# A nanobody against human cytochrome b-c1 complex subunit 7

A lysine projecting from a helix, met by aspartates from the starting nanobody, marked this site on human cytochrome b-c1 complex subunit 7. Leucines along the same helix offered a nonpolar surface beside it.

Target sequence: AGKQAVSASGKWLDGIRKWYYNAAGFNKLGLMRDDTIYEDEDVKEAIRRLPENLYNDRMFRIKRALDLNLKHQILPKEQWTKYEEENFYLEPYLKEVIRERKEREEWAKK

Starting nanobody (VHH): QLQLQESGPGLVKPSETLSLTCTVSGGSISSSSTATGWIRQPPGKGLEWIGHIDAFGDTTYNPSLENRVTISVDTSKNQFSLKLSSVTAADTAVYYCARASVLGRGSPHRGQGTLVTVSS

Modelled complex:
Amino acid sequence: AGKQAVSASGKWLDGIRKWYYNAAGFNKLGLMRDDTIYEDEDVKEAIRRLPENLYNDRMFRIKRALDLNLKHQILPKEQWTKYEEENFYLEPYLKEVIRERKEREEWAKK
Amino acid sequence: QLQLQESGPGLVKPSETLSLTCTVSGGSISSSSTATGWIRQPPGKGLEWIGHIDAFGDTTYNPSLENRVTISVDTSKNQFSLKLSSVTAADTAVYYCARASVLGRGSPHRGQGTLVTVSS
Repeated sequence: AGKQAVSASGKWLDGIRKWYYNAAGFNKLGLMRDDTIYEDEDVKEAIRRLPENLYNDRMFRIKRALDLNLKHQILPKEQWTKYEEENFYLEPYLKEVIRERKEREEWAKK
Repeated sequence: QLQLQESGPGLVKPSETLSLTCTVSGGSISSSSTATGWIRQPPGKGLEWIGHIDAFGDTTYNPSLENRVTISVDTSKNQFSLKLSSVTAADTAVYYCARASVLGRGSPHRGQGTLVTVSS
């Protein structure tokens, strides 16, 4: 199942996250959540580190979405990005980039 | 706040080249997550997409116009432009520049539009 045991306090909100995901609208353009993250310097570096196939897939989705958006169109419903197909492909890379930057900043203080 | 402003002549003679510039403020047009382009609305008709250009310079044009249209970008001025050659009265329309981003909500941001009349 897509449920996570991330909190024993009753934050089992996976169904609400899925509903919110579908309501945001980016899936109708074929985008994944990680395609839409604001590109500060950490995110830009994380994108640069992507394996070639993930990078190319990301660029295809973005180009298709921009084309659709400028034409005021969306994909047919069967082609919308589904929550269950999300893999949050950028997170491992972004976490590592942030960890490395914080280590450099700590070292520079010494 | 993101703003787009069209500029250029409002009157163009037949057979000449229609040339418009869009100046963008409050946002970048050089990001791989954005694209910029042009749409138009002839009097009493619906919107017609003209074309767009991404941050890598790749252009996509409406097939009905592609042999007459050129879209280019000047990132140093945060501007992009439209050239439509060999115009006729059928090219009379309100022209809008637009910017789309995967990072924003909803529809592309558009300028207020500028009427270009093709007339002798």

All structures and binding outcomes here were computed, and none was checked by experiment. Numbering is sequential along each chain and follows no antibody scheme.

In the starting model, binder D54 and D58 in CDR2 formed salt bridges with that lysine, target K63. From CDR3, binder V102 rested against target L31, I62 and L66, while binder A100 and P108 lay on target N69 and L70.

## 1. S33->Y and S107->Y

The first variant combined S33->Y in CDR1 with S107->Y in CDR3 and was predicted to be strongly deleterious. Binder S33 had grazed target E39, I62 and L66, and binder S107 had brushed target N69 and H72. With the tyrosines, the nanobody could not be placed reliably. The rings may have lacked room, but neither could be blamed individually. The starting design remained the running best.

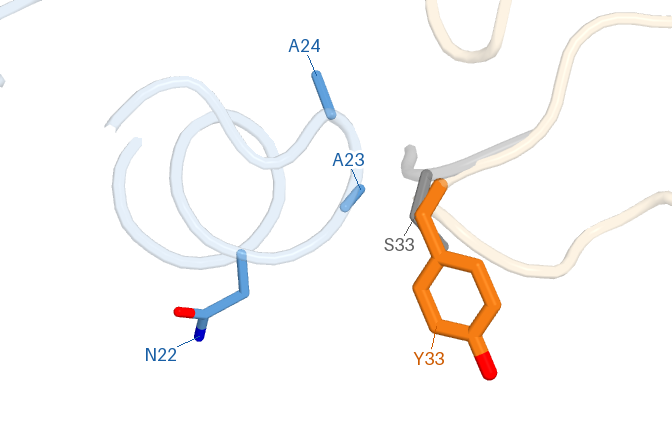
Binder S33->Y with target N22, A23 and A24, the old binder overlaid on the new pose, showing the old side chain in gray, the new in orange and target residues in blue. These views use one predicted model apiece and draw its polar contacts as dashes; the text follows the consensus of the predictions, so the two can differ.

## 2. P108->Y

P108->Y in CDR3 was predicted to boost binding. The proline had lain against target N69 and L70. The tyrosine kept the L70 contact and reached target H72, packing against it and forming a hydrogen bond. A longer aromatic side chain with a polar tip plausibly suited this pairing of leucine and histidine.

Elsewhere, binder S33 gained a hydrogen bond to target E39, and the backbone of binder G104 bonded to target T36, which binder L103 no longer touched. This variant became the running best.

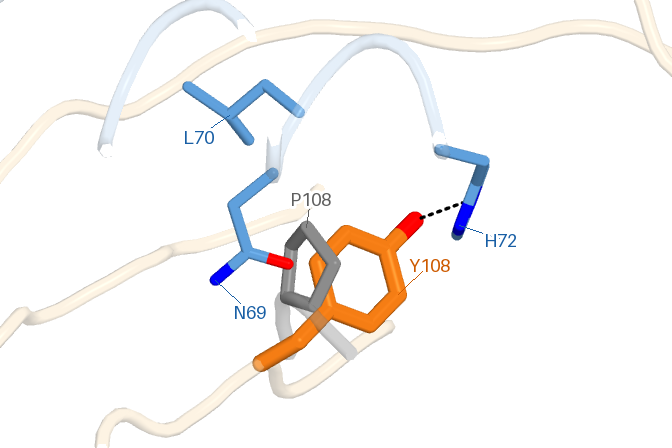
Binder P108->Y with target N69, L70 and H72.

## 3. V102->L and S107->H

Together, the CDR3 substitutions V102->L and S107->H were predicted to diminish binding sharply. Binder V102 had sat among target L31, I62 and L66, and binder S107 had made a backbone hydrogen bond to target N69. No dependable pose emerged for the variant. Leucine is as nonpolar as valine but longer, so crowding was one possibility, though the histidine could equally have been responsible. Both were dropped.

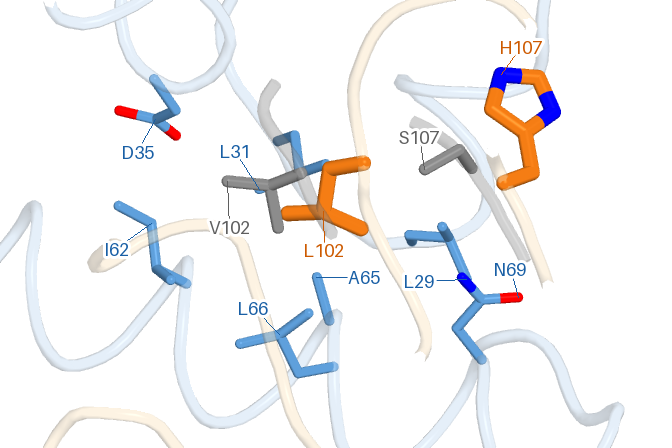
Binder V102->L and S107->H with target L29, L31, D35, I62, A65, L66 and N69.

## 4. T60->N

The CDR2 substitution T60->N was predicted to be neutral. Threonine had only skimmed target D67 and K71, whereas asparagine formed a hydrogen bond with D67. Binder S32 also lost its contact with target M59. A hydrogen bond at an interface edge often just replaces one to water, which may explain the lack of gain. The running best kept T60.

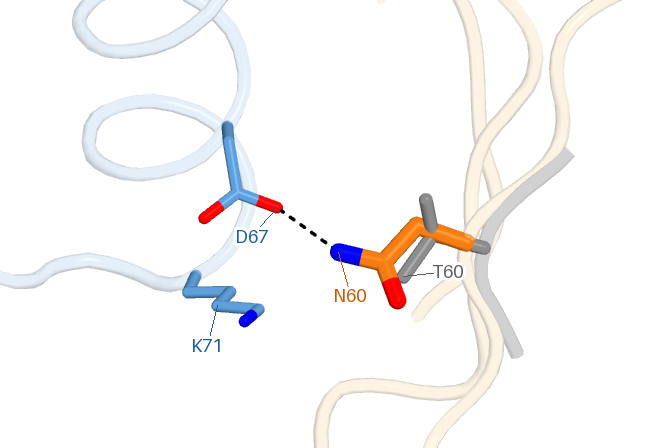
Binder T60->N with target D67 and K71.

## 5. T34->S

Removing a methyl group in CDR1 through T34->S was predicted to be deleterious. Both residues made only glancing contact with target L66, so the local contacts did not explain the result. Nearby, binder S32 traded packing against target M59 for a hydrogen bond to target E39, and binder D54 lost its salt bridge to target K63. The loops may have shifted in this background, and the variant was set aside.

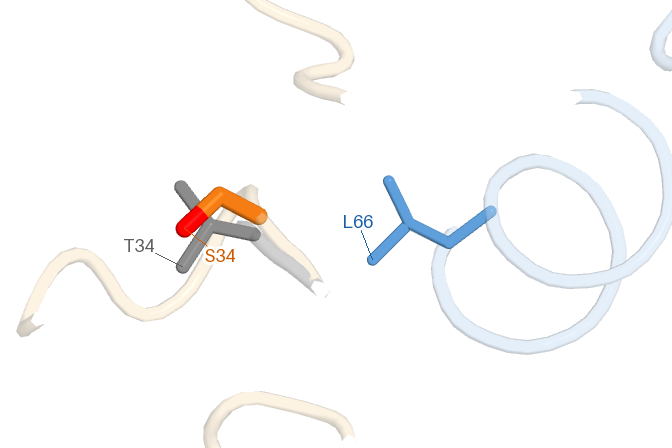
Binder T34->S with target L66.

## 6. S32->P and R105->G

Pairing S32->P in CDR1 with R105->G in CDR3 was predicted to be beneficial. The proline lay against target M59, as the serine had. The arginine had packed against and hydrogen-bonded to target Y20, while the glycine merely brushed target F26 and T36. Binder G104 also lost part of its hydrogen bonding to target T36.

These losses did not account for an improvement. Proline may have steadied CDR1, or glycine may have let CDR3 bend more easily. Both were carried forward in the new running best.

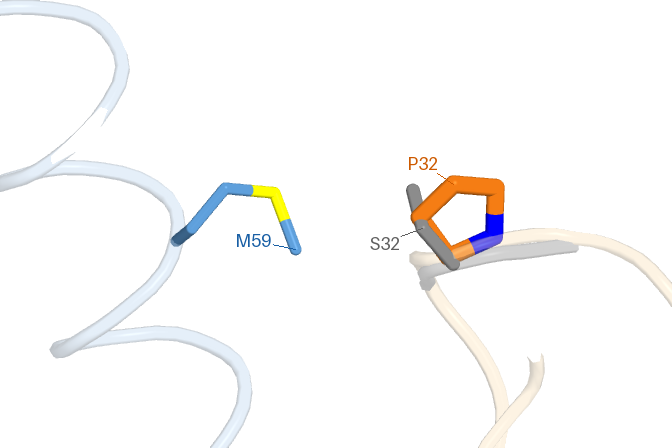
Binder S32->P with target M59.

## 7. S33->W, A100->T and Y108->L

A variant with S33->W in CDR1 plus A100->T and Y108->L in CDR3 was predicted to diminish binding greatly. Binder S33 had hydrogen-bonded to target E39, binder A100 had rested on target N69 and L70, and binder Y108 had engaged target L70 and H72. The new complex was too uncertain for its contacts to be read. Bulk at position 33 was again a suspect, but the other substitutions could have contributed. None was kept.

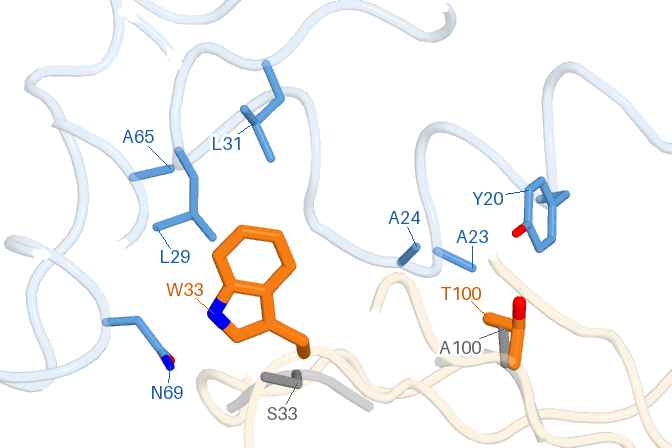
Binder S33->W and A100->T with target Y20, A23, A24, L29, L31, A65 and N69, the old binder overlaid on the new pose.

## 8. T34->S, L103->Q and G106->P

T34->S in CDR1, now joined by L103->Q and G106->P in CDR3, was predicted to boost binding. Binder G106 had made no lasting contact, but proline settled against target F26, L29 and L31, a nonpolar patch suited to its ring. Glutamine kept the leucine's contact with target Y38 and extended to target E39. Binder S34 still only grazed target L66.

Binder P32 moved from target M59 to E39, and binder S33 and F56 both gained packing against target I62. The new proline seemed the likeliest contributor, although no variant isolated it, and T34->S alone had been unfavorable earlier. All three entered the running best.

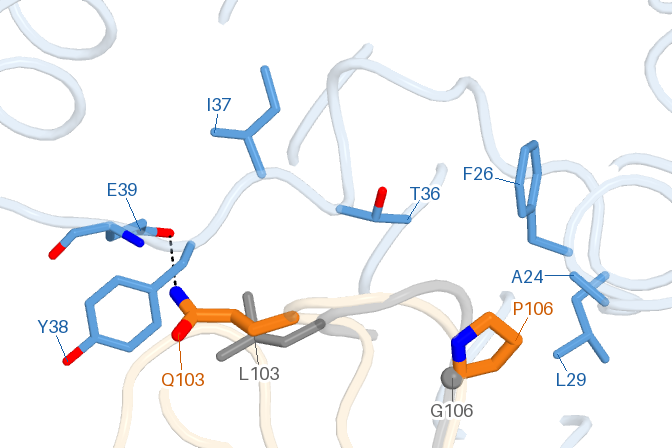
Binder L103->Q and G106->P with target A24, F26, L29, T36, I37, Y38 and E39.

## 9. D54->Y and Y108->F

The combination of D54->Y in CDR2 and Y108->F in CDR3 was predicted to be neutral. Binder position 54 exchanged its salt bridge with target K63 for packing against target K63 and L66. Binder F108 still lay on target L70 and H72 without the hydrogen bond, and binder F56 lost contact with target I62. The ring at 108 may have mattered more than its hydroxyl, unless the substitutions offset each other. The running best was unchanged.

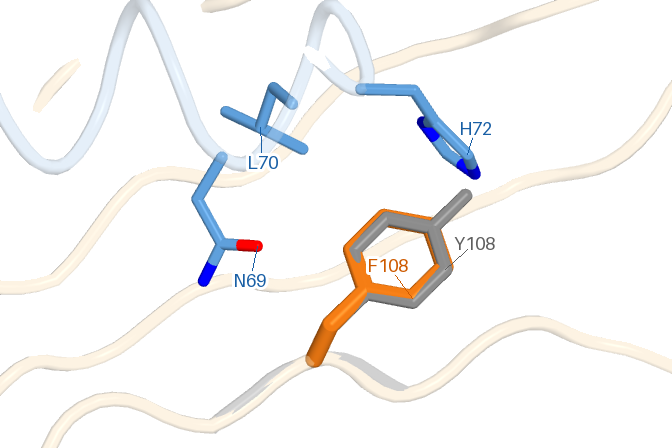
Binder Y108->F with target N69, L70 and H72.

## 10. S33->N and S101->R

S33->N in CDR1 with S101->R in CDR3 was predicted to be deleterious. Like serine, binder N33 hydrogen-bonded to target E39 and touched target I62. Binder S101 had skimmed target L66, and arginine added only a faint contact with target N69.

Binder P106 reached target G25 and binder Y108 reached target N69, but binder F56 lost its packing against target M59, I62 and K63. That loss may have outweighed the gains, and neither substitution was retained.

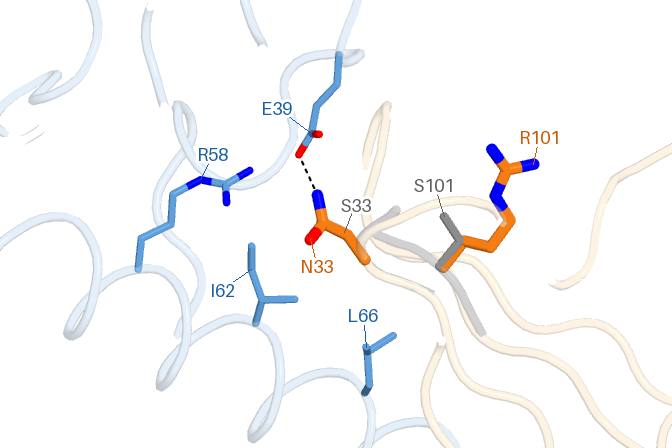
Binder S33->N and S101->R with target E39, R58, I62 and L66.

## 11. A100->V

In CDR3, A100->V was predicted to leave binding about the same. Valine kept the alanine's contacts with target N69 and L70 and added target L66. Binder framework residue W49 gained contact with target L70, while binder P106 lost target L31. The larger side chain apparently fitted, but redistributed the packing without improving it. The running best kept alanine.

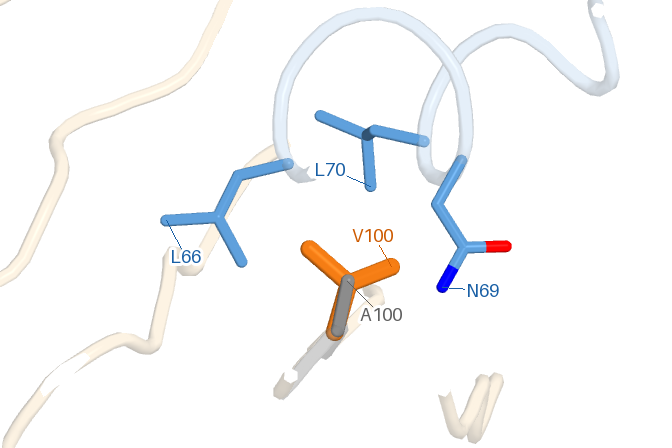
Binder A100->V with target L66, N69 and L70.

## 12. S33->N

On its own, S33->N in CDR1 was predicted to diminish binding slightly. The hydrogen bond to target E39 and the packing against target I62 both survived. However, binder F56 drew away from target I62 and K63, and binder Q103 from target E39. The larger amide probably did the serine's job at some cost to its neighbors, so serine stayed.

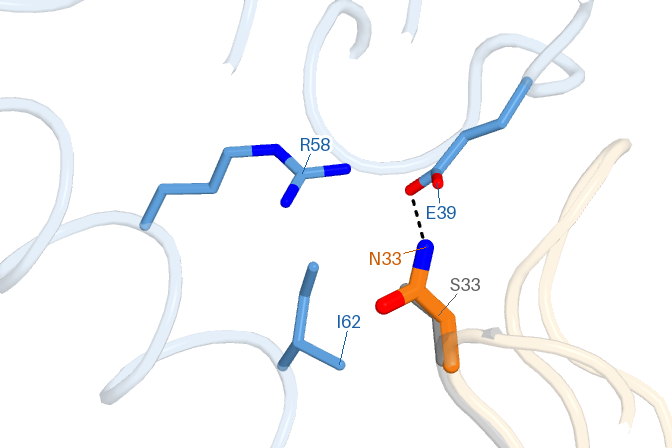
Binder S33->N with target E39, R58 and I62.

## 13. D54->I and S107->Y

The variant carrying D54->I in CDR2 and S107->Y in CDR3 was predicted to be deleterious. Isoleucine replaced the salt bridge to target K63 with packing against target K63 and L66. Tyrosine kept the backbone hydrogen bond to target N69 and added no contact of its own.

Binder P106 gained target A24 and G25, while binder F56 lost target I62 and K63. Either the branched isoleucine or the bulky tyrosine may have disturbed the fit. Neither was carried forward.

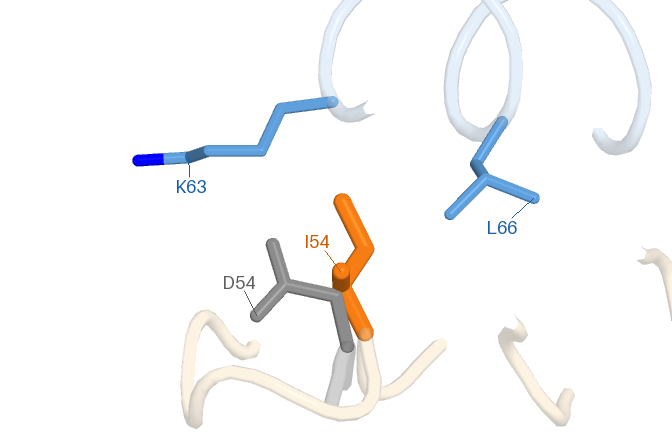
Binder D54->I with target K63 and L66.

## 14. D54->F

The single CDR2 substitution D54->F was predicted to be neutral. Phenylalanine gave up the salt bridge with target K63 and lay against target K63 and L66. Lysine has a long hydrocarbon stem beneath its charge, so aromatic packing plausibly compensated for the lost ion pair. The running best retained D54.

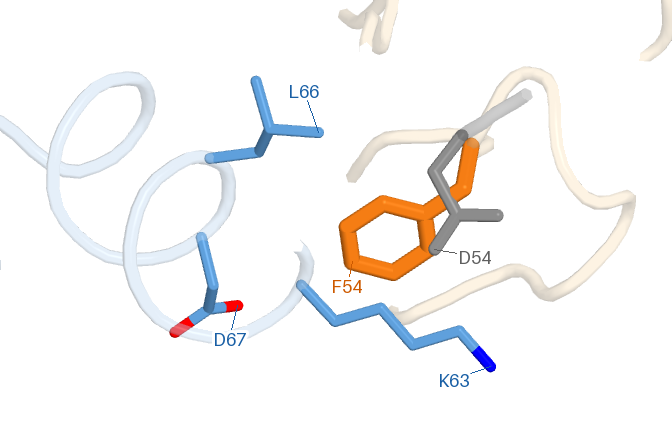
Binder D54->F with target K63, L66 and D67.

## The final design

Variant 8 was the best overall, carrying S32->P, T34->S, L103->Q, R105->G, G106->P and P108->Y. It was predicted to bind far better than the starting design, and its interface was modelled with confidence.

Final sequence: QLQLQESGPGLVKPSETLSLTCTVSGGSISSPSSATGWIRQPPGKGLEWIGHIDAFGDTTYNPSLENRVTISVDTSKNQFSLKLSSVTAADTAVYYCARASVQGGPSYHRGQGTLVTVSS

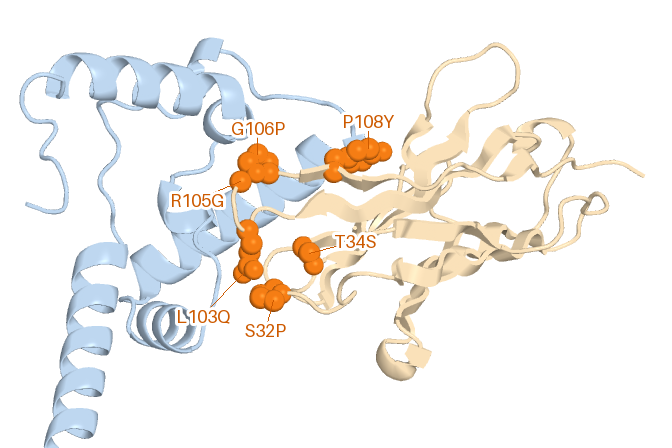
The whole final complex, with the target in pale blue, the binder in pale orange and side chains that differ from the start as orange spheres.

## What this target wants from a binder

The predictions favored close nonpolar packing along the target's helices. An aromatic ring at binder 108 covered target L70 and H72, and binder F56 lay across target M59, I62 and K63. Binder V102 met target L31, I62 and L66, binder P106 covered target F26, L29 and L31, and alanine or valine served at binder 100.

Polar contacts completed the favored interface: a small serine at binder 33 for target E39, and backbone hydrogen bonds from binder G104 and S107 to target T36 and N69, respectively. Target K63 paired with binder D58 and accepted either aspartate or an aromatic ring at binder 54.

The predictions disfavored every variant that enlarged binder 33 or 107, although only S33->N was tested alone. They also argued against substitutions that pulled binder F56 away from target K63, even when new contacts appeared elsewhere.